Target, the acetolactate synthase small subunit from Pseudomonadota: MSDIIKKHVIAVLIDNEFGALARVVELFSARGYNIETLCVAPIASDKKISRITITTYGTDKTIELICKLLQRIVPVHTSAELTSSYGYIERELALVQIVGDNKLVDNAKKALGNIRCELVDQEEDSWVFEIIGNSNEIENAIKTLENYGLATVSRTGIAAGFRGKKRLY

Starting minibinder: GRVRELLTDREYAYLRRLYDALKAIGFSPDQIANILGNERFNIRRAYGLGSDDPAADYRRSQAIAERFVAEQ

Folding the sequences together gives this model.
């Protein structure tokens, strides 16, 4: 247990109903806790249950409290911190638009190095790339592209899961 | 606003509540619109309120969410 402020990733399993996500976000905003990223999606085709993935910065004690408070929300089935000593898997997708000629784009791709990057649309001087990585890789890529005609960025927020056999549900 | 006419009372109250919470966290208008649109689409389908054209349902929810955010 530590007083150090660091990144934490929390997963929440919740009924997909009016009011549910807002109650989760309100828990953070009302108490002054930050949300760095928020990703929400149904876990099955019937769309009745959603998984929320939240990244936040705080102390271990703060995140322990957040997880306890989340579990008291009626539509919440479970919540867990993924950033335990056992590790976790983290991925984020970003769509980035670059405006420039072929030479600028070639230089941008060289500057990005070996990050997973795929051209998904191109028209005239507009280029849209799909970039996949963890939060740091996405942030570094965006920072790099600021020097290469970056026009728009659309980030999904992170998806995250336990490594190994551990399961949220 | 005009978007109010496109929403049930329950939907409007929820989008309002979620918008306020996300804005308080510091999310951008584009981030908020995307979340609201996905929420409306997914919840309506979970309640059995979707049509036989889910792509059109999705586009409508996103358009409503964008308009909702723009009117704030």

All structures and binding outcomes here are computational predictions, and none has been tested experimentally.

## Variant 1: I43V

The starting design served as the first template. Its I43, on helix 3, touched target loop residues N16, E17 and F18. Calculations indicated that I43V was neutral toward complex formation. Valine reached the same residues, so the missing methyl was probably dispensable, although binder Y14 lost contact with target A22.

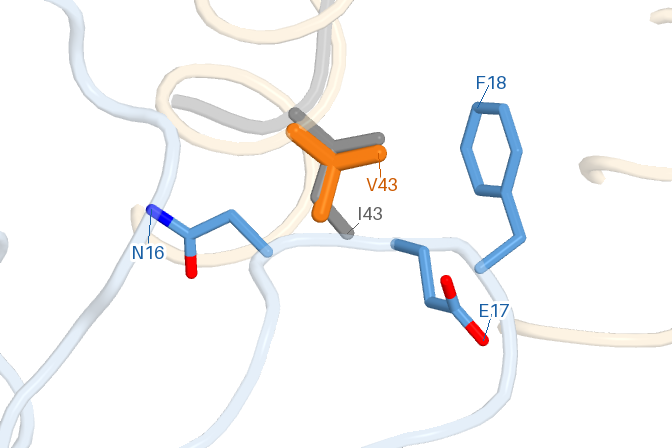
I43V beside target N16, E17 and F18, with the old side chain gray, the new one orange and target residues blue. Here and below, any dashes link polar atoms that lie close in one sampled model; the text follows the consensus of the predictions, so the two can differ.

## Variant 2: R10E and I25V

On binder helix 2, R10 touched target F18, and I25 touched target F28, S29 and I35. In silico, the pair looked like an upgrade, and it became the template. E10 stayed against F18. The valine kept isoleucine's contacts and added target V25, N34 and a backbone-to-backbone hydrogen bond with target I35. A smaller side chain may have let the backbones approach, but neither mutation was tried alone.

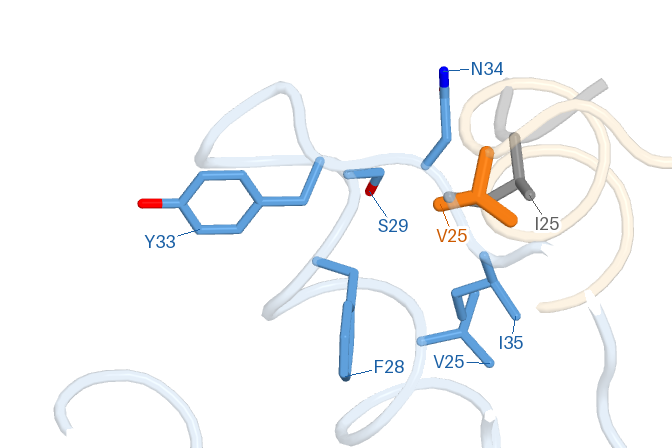
I25V with target V25, F28, S29, N34 and I35.

## Variant 3: Y14L and Y47I

Binder Y14 lay against target F18, G19 and A22, and binder Y47 against target E17 and F18. The predicted verdict was an equivalent binder, so the template stayed. Both replacements touched only F18, which binder E10 and E11 no longer reached, while binder I35 gained target L38. Aliphatic side chains apparently supplied enough hydrophobic surface to replace the rings.

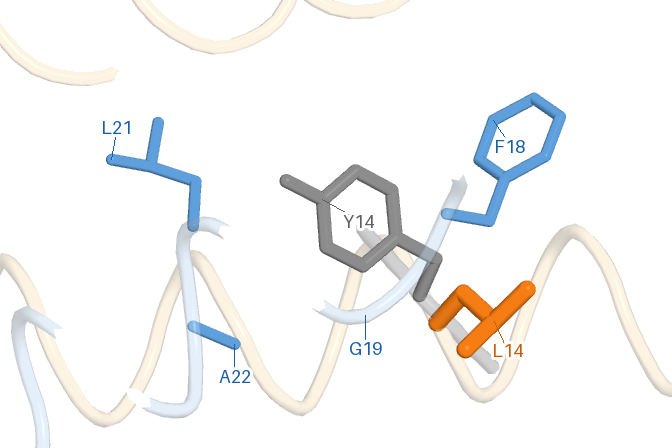
Y14L with target F18, G19, L21 and A22.

## Variant 4: R45Q

R45, on binder helix 3, sat against target K47. With R45Q, the modeled interaction gained strength, and this became the template. Glutamine kept the same contact, so the likely benefit was removing a positive charge next to a lysine.

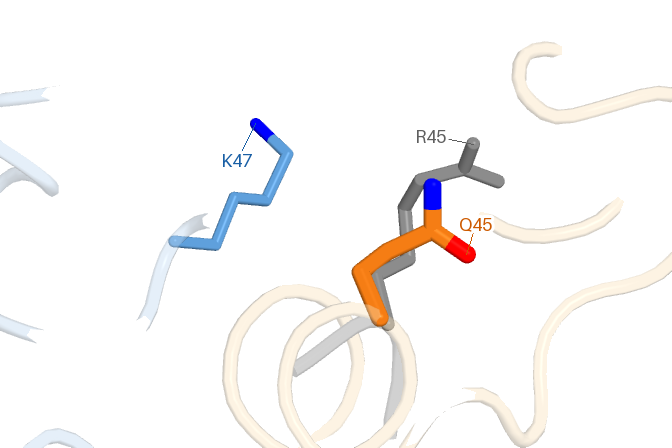
R45Q beside target K47.

## Variant 5: V25R

Binder V25 nestled among target V25, F28, S29, N34 and I35 and made the backbone hydrogen bond. Calculations indicated that V25R strongly disfavored complex formation, and it was dropped. Arginine retained only S29 and I35, without the hydrogen bond. A long, charged side chain probably could not fit this compact, largely hydrophobic site.

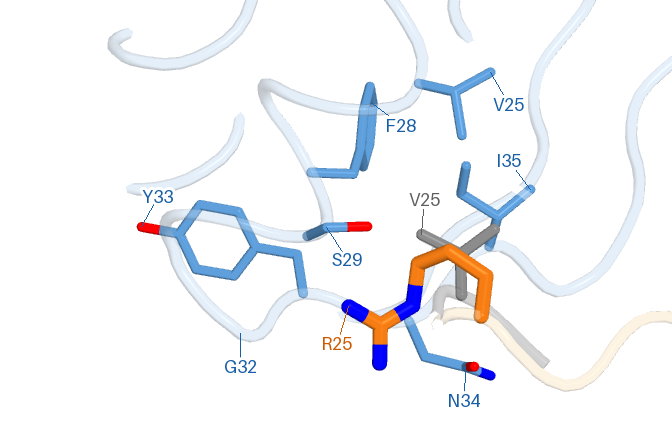
V25R with target V25, F28, S29, N34 and I35.

## Variant 6: E39G and I43V

On binder helix 3, E39 touched target L21, and I43 touched target N16, E17 and F18. In silico, this looked like a major downgrade and was discarded. Neither new residue held a steady target contact, and binder A46 lost target K47. Since I43V had been neutral on an earlier template, suspicion fell on glycine, which removes a side chain and can destabilize a helix.

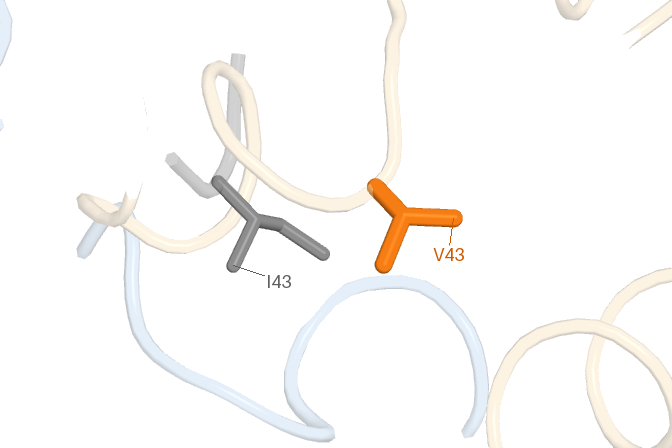
I43V, with the old binder overlaid on the new pose and no target residue close enough to draw.

## Variant 7: N38Q and I43L

Binder N38 had no steady target contact, while its helix 3 neighbor I43 touched target N16, E17 and F18. The computed verdict was an equivalent binder, leaving the template unchanged. Q38 grazed target V40, L43 kept E17 and F18, and binder Y14 hydrogen-bonded to the target A22 backbone. Both swaps were conservative, which probably explained their negligible net effect.

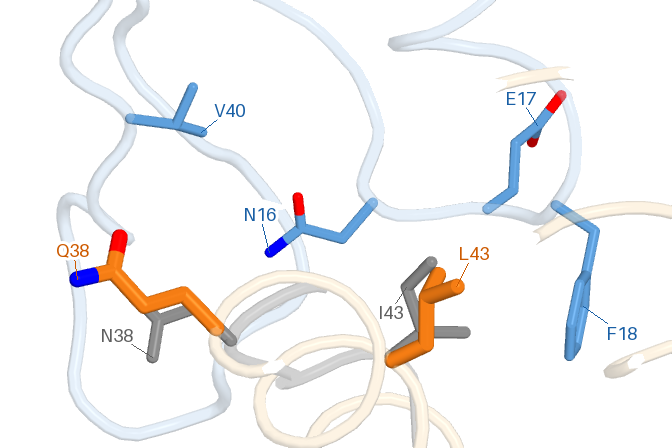
N38Q and I43L with target N16, E17, F18 and V40.

## Variant 8: F27Y and Q45M

F27, in the binder loop after helix 2, touched target I35 and L38, and binder Q45 touched target K47. The modeled interaction lost a great deal of strength, so neither mutation was kept. Both residues retained their partners, and Y27 added a hydrogen bond to the L38 backbone. However, binder V25 lost target F28, N34 and its hydrogen bond with target I35. Accommodating the hydroxyl may have shifted that region, though Q45M could also have contributed.

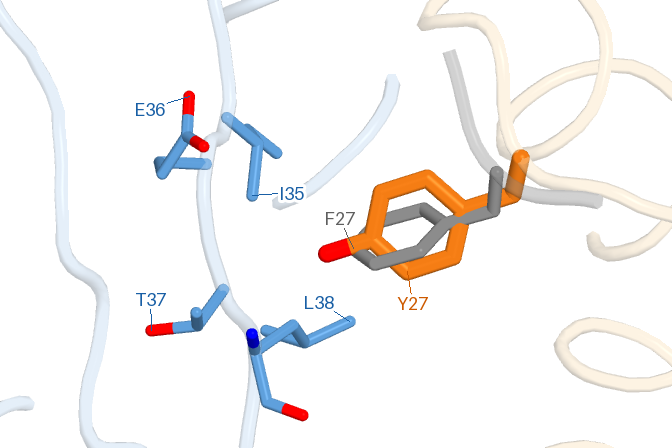
F27Y with target I35, E36, T37 and L38.

## Variant 9: I43L

Here binder I43, facing target N16, E17 and F18, was mutated alone. Calculations indicated that I43L was neutral toward complex formation, and the template stood. Leucine kept all three partners, binder Y14 again hydrogen-bonded to the target A22 backbone, and binder I35 reached target L38. The site seemed to accept similar aliphatic residues interchangeably, and the extra contacts brought no evident benefit.

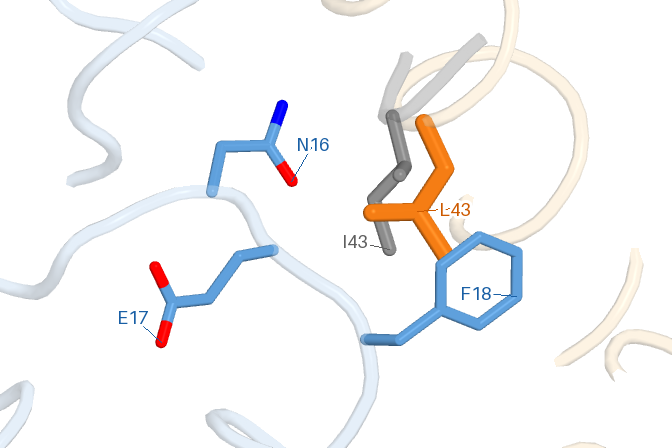
I43L with target N16, E17 and F18.

## Variant 10: E39L and Q45G

Binder E39 touched target L21, and binder Q45 touched target K47. In silico, the pair looked like a severe downgrade and was dropped. The model could not place the binder reliably, so there were no contacts to interpret. Glycine may have weakened helix 3, or leucine may have suited position 39 poorly.

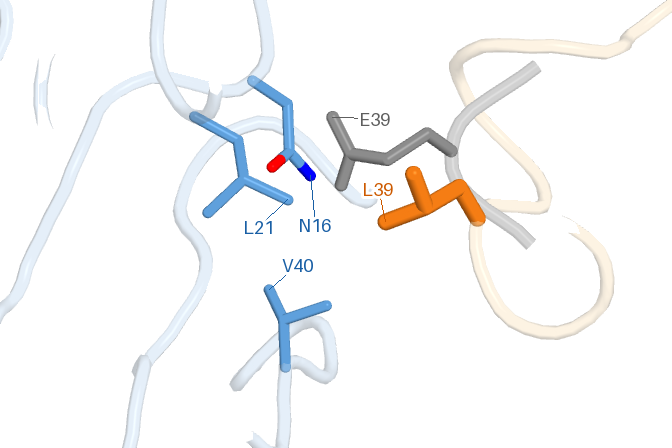
E39L with target N16, L21 and V40.

## Variant 11: L18E and A24G

On binder helix 2, L18 lay against target L21 and A22, while A24 only brushed target S29 and N34. The predicted verdict was a badly impaired binder, and the template stayed. G24 kept those faint contacts and binder I35 gained target L38, but E18 lost L21, and binder E10, E11 and Y47 all lost target F18. A carboxylate on a hydrophobic patch was the likely problem, possibly compounded by glycine loosening the helix.

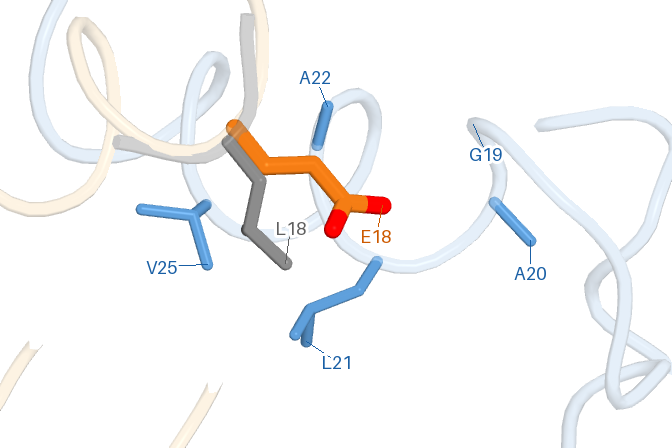
L18E with target G19, A20, L21, A22 and V25.

## Variant 12: A24L and I43F

Binder A24 skimmed target S29 and N34, and binder I43 touched target N16, E17 and F18. The modeled interaction lost strength, so both mutations were dropped. L24 rested against S29, and F43 reached only F18. Binder Y47 traded F18 for a hydrogen bond to the target N16 backbone. The new ring may have crowded it aside, although A24L's share was unknown.

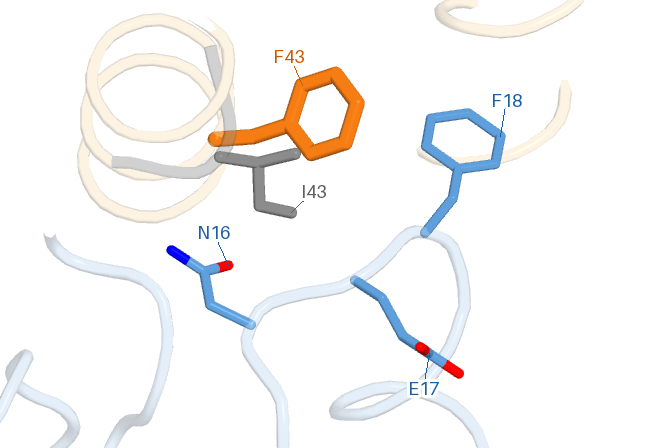
I43F with target N16, E17 and F18.

## Variant 13: E11M

E11, on binder helix 2, touched target F18. Calculations indicated that E11M favored complex formation, and it became the template. Methionine had the same partner, but its flexible, nonpolar side chain presumably suited the aromatic ring better than a carboxylate did.

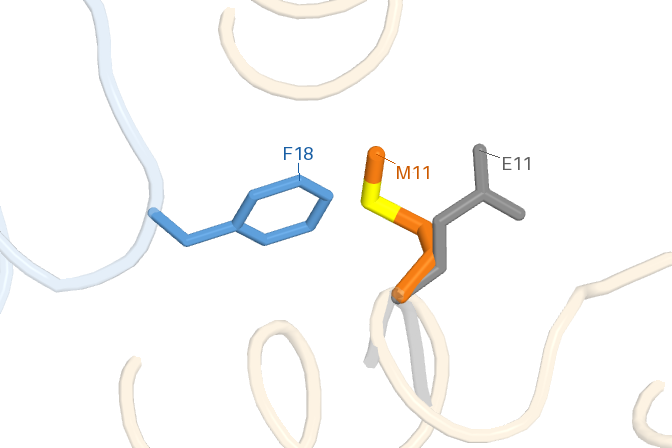
E11M beside target F18.

## Variant 14: Y47R

Binder Y47 lay against target E17 and F18. In silico, Y47R looked like a downgrade and was not kept. Arginine touched only F18 and formed no salt bridge with E17. Isoleucine had also lost E17 in variant 3 without a net penalty, so added charge or reduced hydrophobicity seemed the likelier cause.

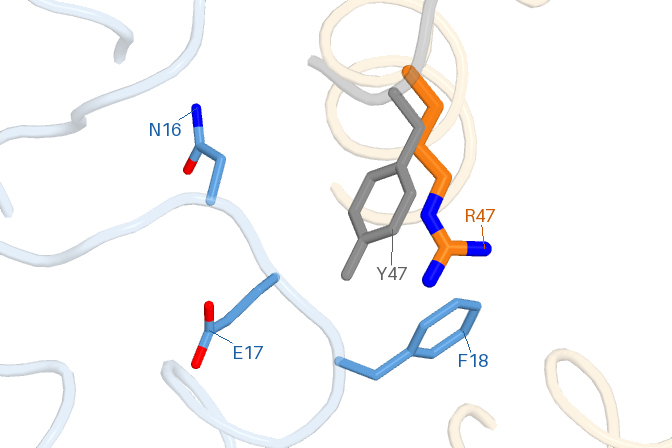
Y47R with target N16, E17 and F18.

## Variant 15: Y14R

Binder Y14 covered target F18, G19 and A22. The computed verdict on Y14R was a severely impaired binder, so the template stayed. Arginine kept only F18, and binder E10 and Y47 lost that ring. Leucine had been tolerated here in variant 3 with similarly reduced contacts, which pointed to charge, perhaps aggravated by nearby target R23.

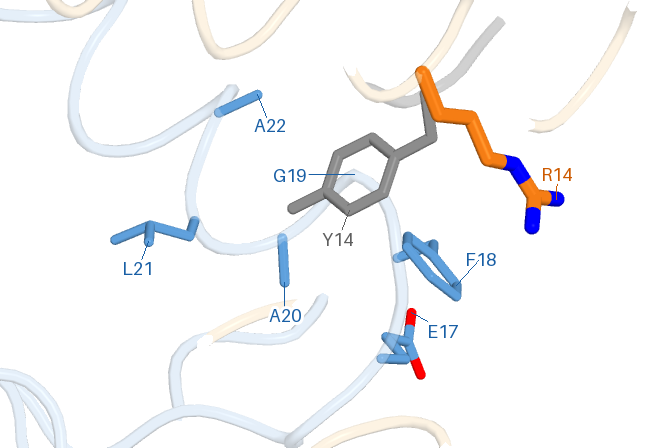
Y14R with target F18, G19, L21 and A22.

## Variant 16: A46Y

A46, on binder helix 3, touched target K47. With A46Y, the modeled interaction lost strength, and the mutation was dropped. Tyrosine reached target N16 and K48 instead, while binder N42 lost target P42 and binder I43 lost target E17. The bulky ring probably nudged the helix out of position.

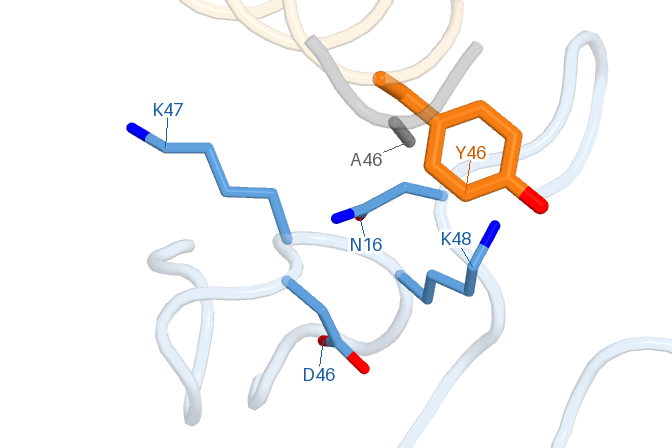
A46Y with target N16, D46, K47 and K48.

## The final design and the target's preferences

The best design was variant 13, carrying R10E, E11M, I25V and R45Q. It was predicted to bind far better than the start, with a confidently modeled interface.

Final sequence: GRVRELLTDEMYAYLRRLYDALKAVGFSPDQIANILGNERFNIRQAYGLGSDDPAADYRRSQAIAERFVAEQ

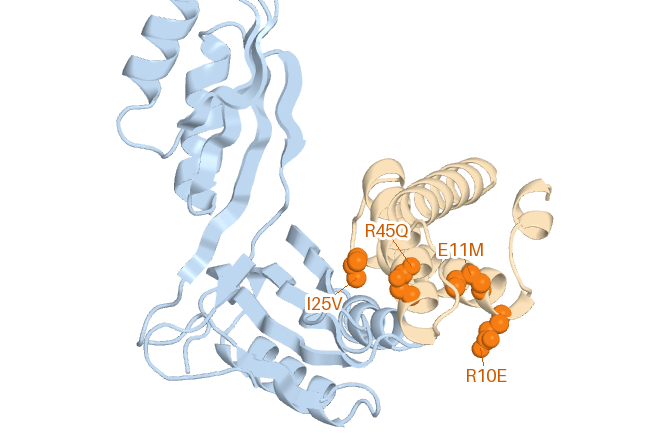
The final complex, with the target pale blue, the binder pale orange and side chains that differ from the start as orange spheres.

The predictions favored nonpolar surface around target F18: methionine at binder position 11, tyrosine or an aliphatic residue at 14 and 47, and a modest aliphatic at 43. Along the target helix, the best design kept binder L18, A21 and L22 as hydrophobic partners, plus a salt bridge from binder R17 to target E26 that was never varied. Near target I35 and L38, it had compact valine at binder 25, with its backbone hydrogen bond, and phenylalanine at 27. Opposite target K47, neutral glutamine was favored at binder 45 and small alanine at 46.

The predictions argued against arginine at binder 14, 25, 45 and 47, and a bulky ring at 46. With less certainty, because these came in pairs, they also discouraged glutamate at 18, tyrosine at 27, phenylalanine at 43, replacing E39 and putting glycine in the helices.